The target is a phosphoesterase from a Lachnospiraceae bacterium, possibly a single domain of it: MKVVIVSDTHGSFYELKKIIAAERPFDVLVHCGDVCGEFQYALGERRDYHLRAVGGNCDYEGNLPKELVFLLGDYHRVYLSHGDLLNVRRDNRNLVRMAKQNGCDIAMYGHTHVPEVTEEEGVTVINPGSPVRPRGGSHPSYAVMEIEDGTGKLAVLQKELP

The starting design is a helical minibinder of 77 residues: MSAFERLLELAKEEFYEDAFMDGLVELQMLKSTGNAEEILERERKKAERELKGDKEAIEKFMKIFSEMIEEELKKRQ

Structure prediction before any mutation:
């Protein structure tokens, strides 16, 4: 299973379209919030992948959930939140707590525009950064996660846009 | 509780992640130039595939989704 993880695209569809095209084929697109626009301009009418998305602080019209819990195959449960309500600019303690409370072994977030892959209290924590508005001296970025069939072994790759 | 919130709760309880997420994208089509009847038909077919012919679950989902469409149409007035 291949999962493409993006965040904080802020209404710019060019970078998201490039990522989707470059990473095909893949199974799941995750957007960690601050879409700040309409997905259809990036996704097209027909998708050959699953979509999981949350709203961030600029997605104020209420058409995206603030959090999601979802399965990735038989081995992983993901807690997805933008992180703006969880104080993620300070640390990941609230994010990890929410993931554990929901039985999740993966937490995905955004908001900081700074890529991160770490492990805290048995939870794999992933922030793909921003392909559009990187911060903290980071480059335009996203993440790719591969899940080995039969074992559930994770491989997370931080990616930079060219 | 809004139709969006009720649909989200249903999706969480029953793991209708694909039908739910696809419905949100279809709602964006309605905001621009979409035809509500076409949107409802496409979403029903997606729900039927994901829910594997569970007629009660499909109708429950589609009732709430249609209410979400109605709420969006009222915003356009």
């Amino acid at each position: 299973m291949k999962v493409v993880i993006v965040s904080d695209t802020h209404g710019s569809f060019y970078e998201l379209k490039k990522i989707i095209a470059a990473e095909r084929p893949f199974d799941v697109l995750v957007h960690c919030g601050d879409v700040c626009g309409e997905f259809q301009y990036a996704l097209g009418e027909r998708r050959d992948y699953h979509l999981r998305a949350v709203g961030g602080n600029c997605d104020y019209e209420g058409n995206l959930p603030k959090e999601l819990v979802f399965l990735l195959g038989d081995y992983h449960r993901v807690y997805l939140s933008h992180g703006d309500l969880l104080n993620v600019r300070r640390d990941n303690r609230n994010l990890v707590r929410m993931a554990k409370q929901n039985g999740c072994d993966i937490a995905m977030y955004g908001h900081t525009h700074v890529p991160e892959v770490t492990e805290e209290e048995g939870v794999t924590v992933i922030n793909p950064g921003s392909p559009v508005r990187p911060r903290g001296g980071s480059h335009p970025s996203y993440a790719v996660m591969e899940i080995e069939d039969g074992t559930g072994k994770l491989a997370v790759l931080q990616k930079e846009l060219p | 509780m809004s139709a969006f919130e009720r649909l989200l709760e249903l999706a969480k309880e029953e793991f209708y992640e694909d039908a739910f997420m696809d419905g949100l994208v279809e709602l964006q089509m309605l905001k621009s130039t979409g035809n509500a009847e076409e949107i409802l038909e496409r979403e029903r077919k997606k729900a039927e595939r994901e829910l594997k012919g569970d007629k009660e679950a499909i109708e429950k989902f589609m009732k709430i989704f249609s209410e979400m469409i109605e709420e969006e149409l009222k915003k356009r007035q």

The site on the target spans a helix carrying Phe39, Gln40 and Leu43, strands covering His50 to Ala53 and Leu68 to Leu71, and loops that supply Glu38, Glu45, Arg47 and Asn63 to Pro65. The binder lays its second helix across this surface, while Phe4 and Leu8 of its first helix meet the Pro65 loop. Every structure and outcome here is a computed view of the interface, and none is a laboratory measurement. Each mutant is built on the best design so far, the incumbent, and compared with it.

With D18E/M21L, predicted binding to the target gets far worse. In the starting design, binder Asp18 hydrogen-bonds to target His50 and forms a salt bridge with Arg52, while binder Met21 lies against the target strand from Leu51 to Ala53. The mutant cannot be placed reliably. Both replacements keep the chemistry and alter the shape, which suggests a close fit, though this pair cannot tell us which one matters.

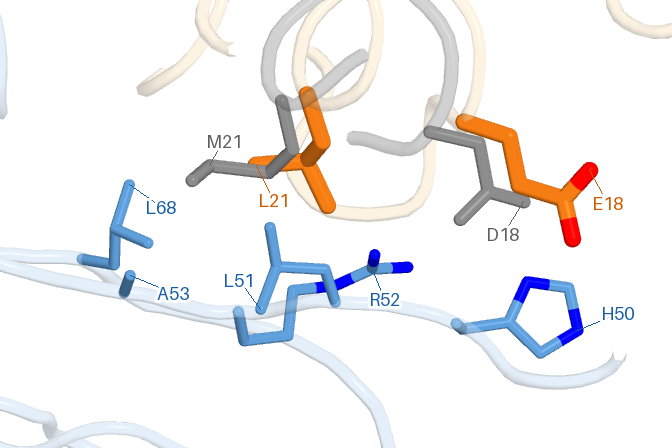
D18E/M21L is laid onto the earlier pose near target His50, Leu51, Arg52 and Ala53, with old side chains gray, new ones orange and target residues blue. Only one of the repeated predictions is pictured each time, with dashes for its possible hydrogen bonds; the discussion ignores those that don't recur across predictions.

For the M29R/K31N mutant, we'd expect binding to be much stronger than the incumbent's. On the second helix, Met29 rests on target Gln40, whereas Arg29 makes a salt bridge with target Glu45. Lys31 only grazes target Glu61 and Asn63, whereas Asn31 sits against target Glu38 and hydrogen-bonds to it. Binder Phe4 loses touch with target Asn63. Giving the target's acids polar partners plausibly explains the gain, but the credit cannot be divided. Both replacements are carried forward.

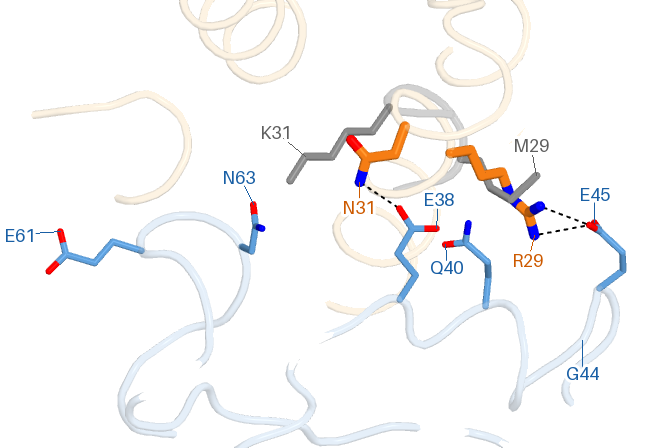
M29R/K31N is shown with target Glu38, Gln40, Glu45, Glu61 and Asn63.

As a result of F4S, predicted affinity decreases. The ring of Phe4, on the first helix, covers target Gly62, Leu64 and Pro65, while serine touches only Asn63. Binder Gln28 gains hydrogen bonds and packing with target Gln40, but these apparently do not repay the loss of nonpolar cover on the loop. Phe4 stays.

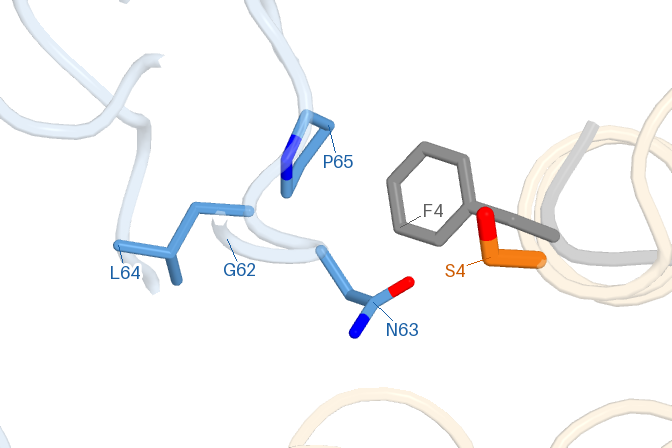
F4S is shown beside the target loop from Gly62 to Pro65.

When Q28V is applied, modelled contact with the target weakens sharply. Gln28, on the second helix, leans on target Glu38 and hydrogen-bonds to the backbone of Phe39. With valine there is no trustworthy arrangement of the complex. A short, branched hydrocarbon cannot make that bond, which is a likely reason for the loss.

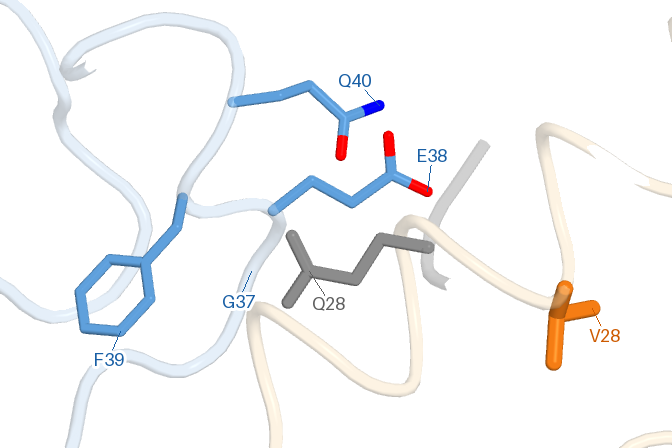
Q28V is superimposed on the earlier pose beside target Gly37, Glu38, Phe39 and Gln40.

Against the target, F20Y is predicted to make a far worse binder. Phe20, on the second helix, rests against target Pro65, and the tyrosine mutant has no well-defined binding mode. The only addition is a hydroxyl, so I suspect that it either lacks room or is buried without a partner.

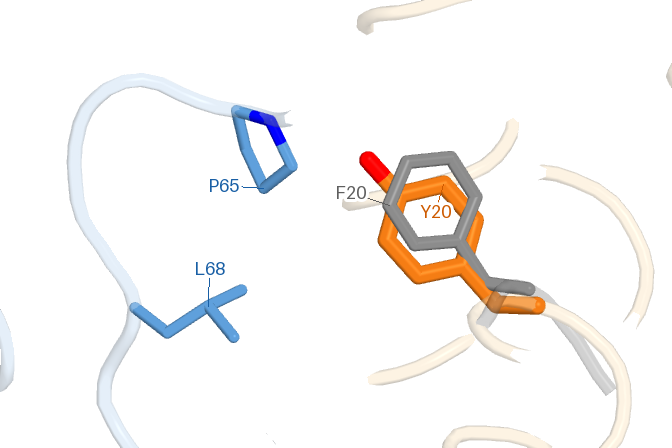
F20Y is shown with target Pro65 and Leu68.

The F4Y/S32D mutant is computed to bind more weakly than the incumbent. Tyr4 keeps target Gly62 but lets go of Leu64 and Pro65. On the second helix, Ser32 hardly reaches target Gln40 and Tyr41; Asp32 hydrogen-bonds to both, but brings its negative charge close to target Glu38. Binder Leu8 also leaves target Pro65, and binder Arg29 loses its bridge to Glu45. The new hydrogen bonds seem to be outweighed, with either replacement possibly responsible.

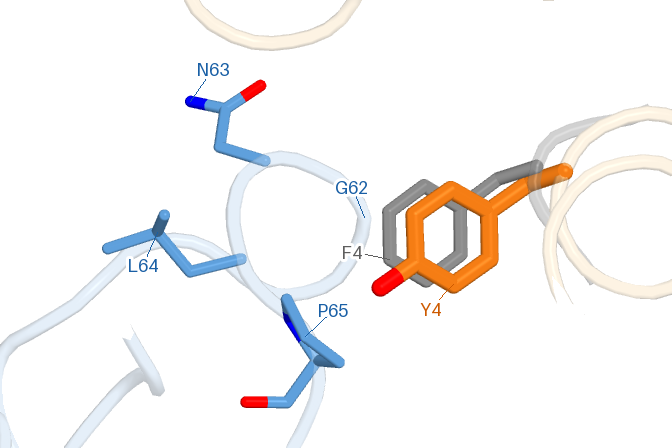
F4Y is shown against target Gly62, Asn63, Leu64 and Pro65.

When it comes to E50D, predicted binding gets better. Binder position 50 lies on the third helix, and neither glutamate nor aspartate holds a lasting contact with the target. Elsewhere, binder Glu17 gains a salt bridge with target Arg52, and binder Asn31 loses its hydrogen bond to target Glu38. Any effect is presumably indirect, and the contacts do not really explain it. Asp50 joins the incumbent.

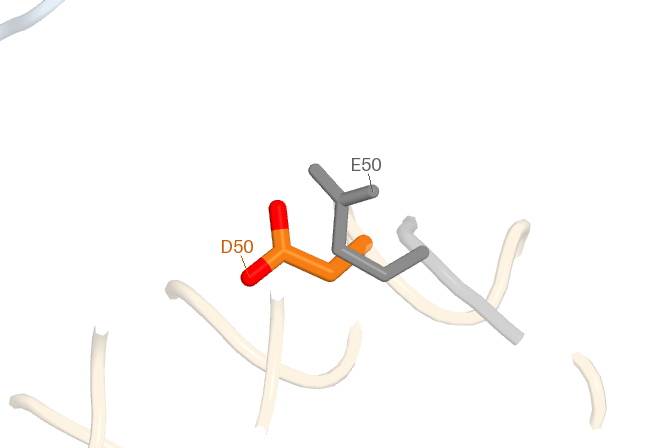
E50D is shown with no target residue near enough to draw.

For the F4N/D18A mutant, we'd expect binding to be far weaker than the incumbent's. It gives up both the ring that covers the target's Pro65 loop and the carboxylate that engages target His50 and Arg52, and no dependable complex emerges. F4S already suggests a cost for a small polar residue at position 4, so the loss cannot be assigned to Ala18 alone.

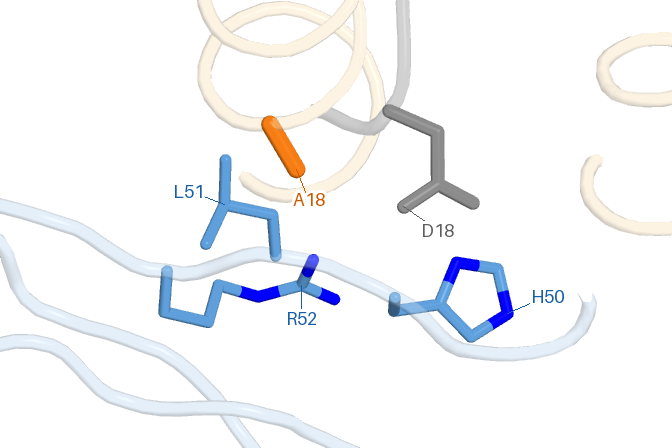
D18A is shown beside target His50, Leu51 and Arg52.

As a result of D22I, computed affinity decreases steeply. Asp22, in the middle of the second helix, forms a salt bridge with target Arg47, and the mutant's position on the target is uncertain. Isoleucine would present a hydrocarbon to a charged guanidinium group, so the missing charge pair is the natural inference.

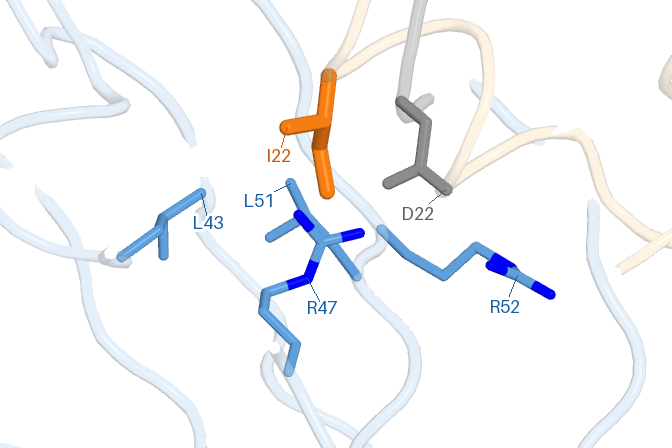
D22I is overlaid on the earlier pose among target Leu43, Arg47, Leu51 and Arg52.

When F4Y/E56K is applied, contact with the target is expected to weaken greatly. Tyr4 again retains only target Gly62. Binder position 56, on the fourth helix, stays clear of the target with either charge, yet the bridge from binder Glu17 to target Arg52 disappears. The repeated retreat from target Leu64 and Pro65 casts suspicion on tyrosine, although neither mutant containing it separates its effect from its companion's.

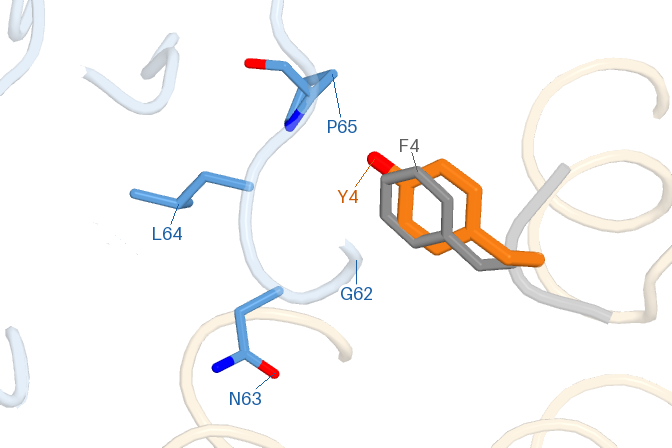
F4Y is drawn with the target segment from Gly62 to Pro65.

Against the target, V25I makes for an essentially unchanged binder in the prediction. Val25, on the second helix, touches target Gln40, while the larger isoleucine reaches Phe39, Leu43 and Leu51 instead. Binder Asn31 regains its hydrogen bond to target Glu38, and binder Met21 loses target Leu68. The gains and losses may simply cancel, and the incumbent keeps valine.

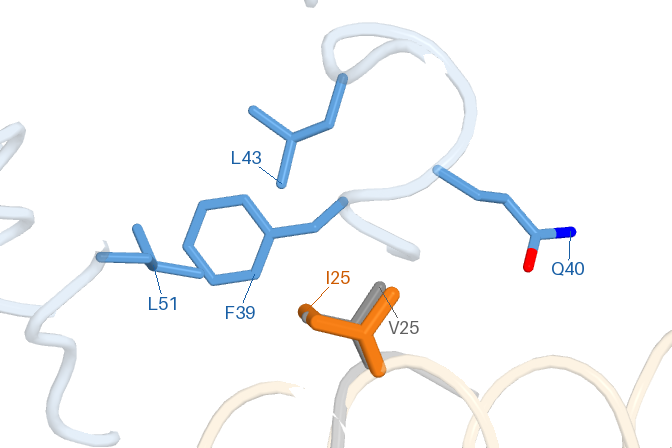
V25I is shown among target Phe39, Gln40, Leu43 and Leu51.

The E14D/L27Y mutant is predicted to bind far more weakly than the incumbent. Both positions lie on the second helix at the margin of the interface, Glu14 brushing target Leu71 and Leu27 brushing target Gly62 and Asn63. The mutant finds no convincing placement, which such light contacts do not explain. The shorter acid or the bulkier ring could be responsible.

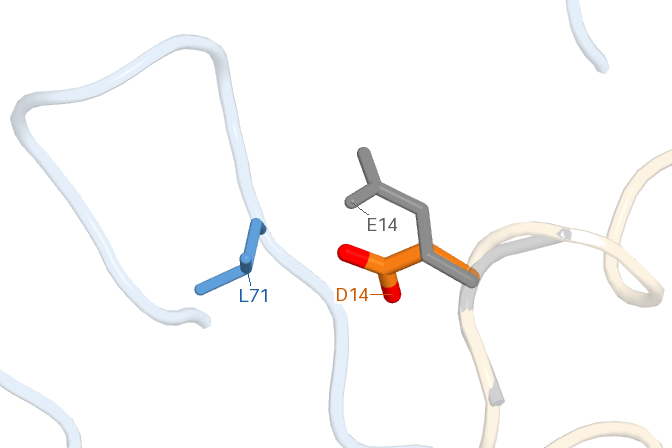
E14D is laid onto the earlier pose next to target Leu71.

With Q28D, modelled binding to the target gets much worse. The complex is no longer well defined, so nothing can be seen to replace the contacts of Gln28 with target Glu38 and the Phe39 backbone. Aspartate is polar, but it is shorter, lacks the amide's hydrogen-bond donor and would put an acid beside Glu38. Polarity alone appears insufficient here.

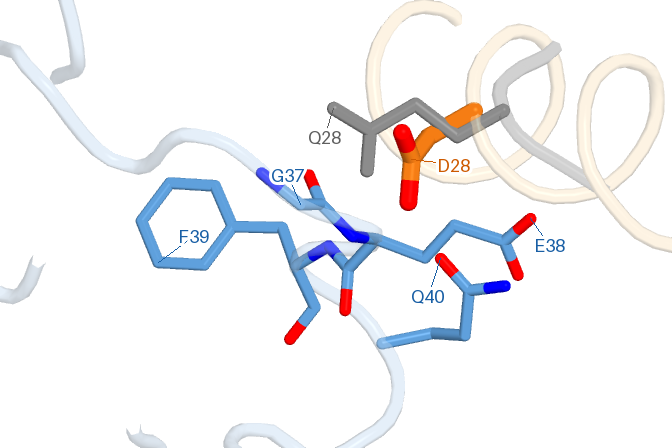
Q28D is placed on the earlier pose alongside target Gly37 to Gln40.

For the M21L mutant, we'd expect binding to be much weaker than the incumbent's. Met21 nestles among target Leu51, Arg52, Ala53, Pro65 and Leu68, and with leucine the binder has no reliable seat. Methionine's slender, flexible chain probably fits where a branched one cannot. This replacement could therefore account for the D18E/M21L result by itself, leaving the effect of Glu18 unknown.

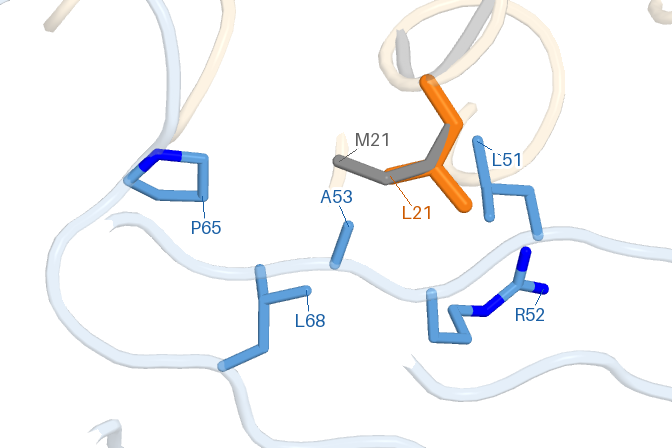
M21L is superimposed on the earlier pose among target Leu51, Arg52, Ala53, Pro65 and Leu68.

As a result of M21Y/R29Q, predicted affinity falls a long way. A rigid ring takes the place of the methionine against the target strands, and a neutral amide replaces the arginine that lies on target Gln40 and pairs with Glu45. No credible complex results. Poor fit at position 21 would agree with M21L, but the lost charge may contribute too.

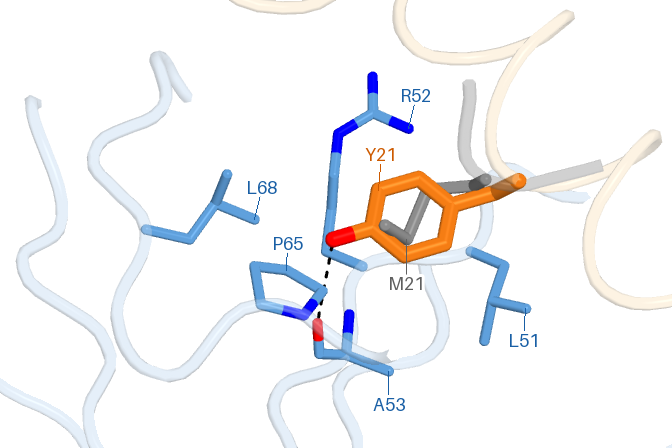
M21Y is shown with target Leu51 to Ala53, Pro65 and Leu68.

When Q28I is applied, computed contact with the target weakens severely. The binder again cannot be positioned with confidence once Gln28 is gone from target Glu38 and Phe39. Valine, aspartate and isoleucine all lack glutamine's reach and its side-chain donor, so the hydrogen bond to the target backbone is the likeliest common thread.

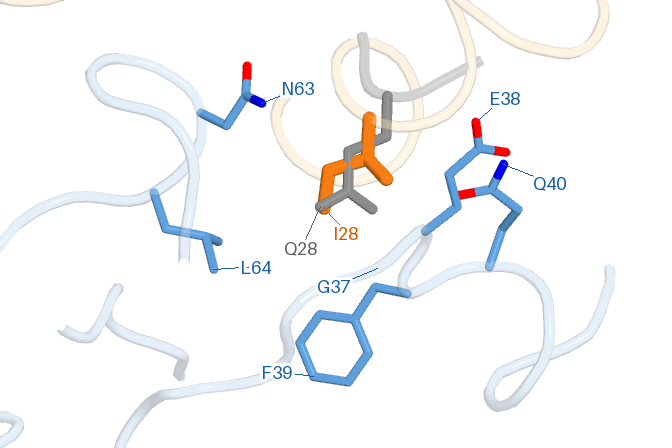
Q28I is overlaid on the earlier pose near target Gly37 to Gln40, Asn63 and Leu64.

Against the target, E17Q is predicted to make a better binder. Glu17, early in the second helix, lies against target Arg52 in a salt bridge. Gln17 instead hydrogen-bonds to Arg52 and to the backbone of target Val69. Binder Glu14 now bridges to Arg52, settles against target Leu71 and bonds to its backbone, while binder Met21 loses target Leu68. An amide can both donate and accept, which probably lets it engage the strand while a neighbouring acid supplies the charge. Gln17 is carried forward.

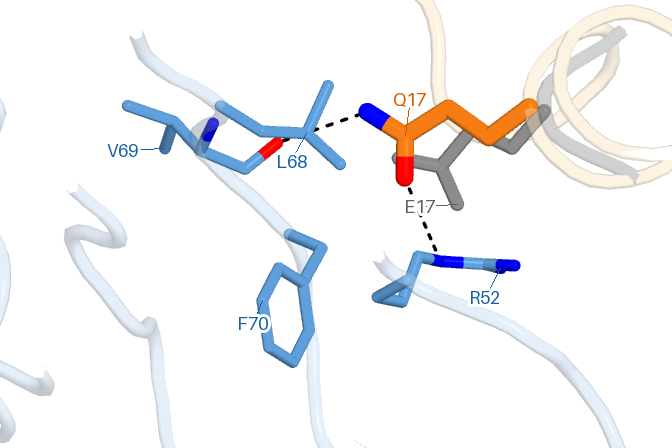
E17Q is shown with target Arg52, Leu68, Val69 and Phe70.

The R49K mutant is expected to bind about as strongly as the incumbent. Arg49, on the third helix, sits near the like charge of target Arg46, whereas lysine makes no persistent target contact. Binder Gln28 adds a hydrogen bond to the backbone of target Gly37. The repulsion may cost little to begin with, and Arg49 stays.

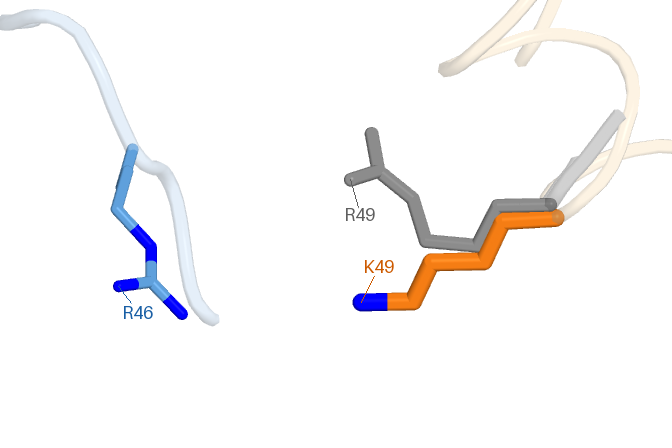
R49K is shown near target Arg46.

The best design overall carries E17Q/M29R/K31N/E50D and is predicted to bind far better than the start, with a confidently modelled interface: MSAFERLLELAKEEFYQDAFMDGLVELQRLNSTGNAEEILERERKKAERDLKGDKEAIEKFMKIFSEMIEEELKKRQ

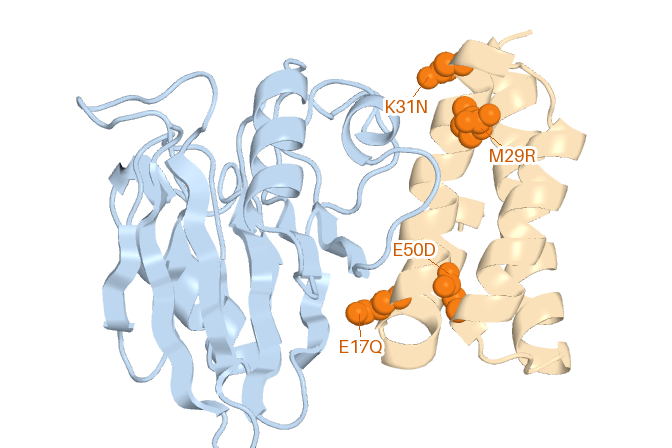
The whole final complex is shown with the target pale blue, the binder pale orange and the side chains that differ from the start as orange spheres.

The predictions favor a binder whose second helix carries the interface, with a closely fitted nonpolar centre. That means methionine at 21 against the target's Leu51 to Ala53 strand, and phenylalanine at 20 and, from the first helix, at 4 against the target's Pro65 loop. Binder Leu8 and Leu24 also line that loop but are untested, and position 25 accepts valine or isoleucine.

Around this centre, they favor polar groups matched in reach and charge: glutamine at 28 for the target's Phe39 backbone, aspartate at 22 for target Arg47, and glutamine at 17 for target Arg52 and the Val69 backbone. Binder Arg29 and Asn31 are favored as a pair facing target Glu45 and Glu38. Binder Glu14 and Asp18 supply acids for target Arg52, though neither is varied alone, and binder Asp50 is preferred for no evident structural reason.

The predictions argue against leucine, and probably a ring, at 21, tyrosine at 20 and probably at 4, and a small polar residue at 4. They also disfavor trading the acid at 22 for a hydrocarbon, or the amide at 28 for a branched or short acidic side chain. Against this target, even a conservative replacement can be costly where the modelled fit is close.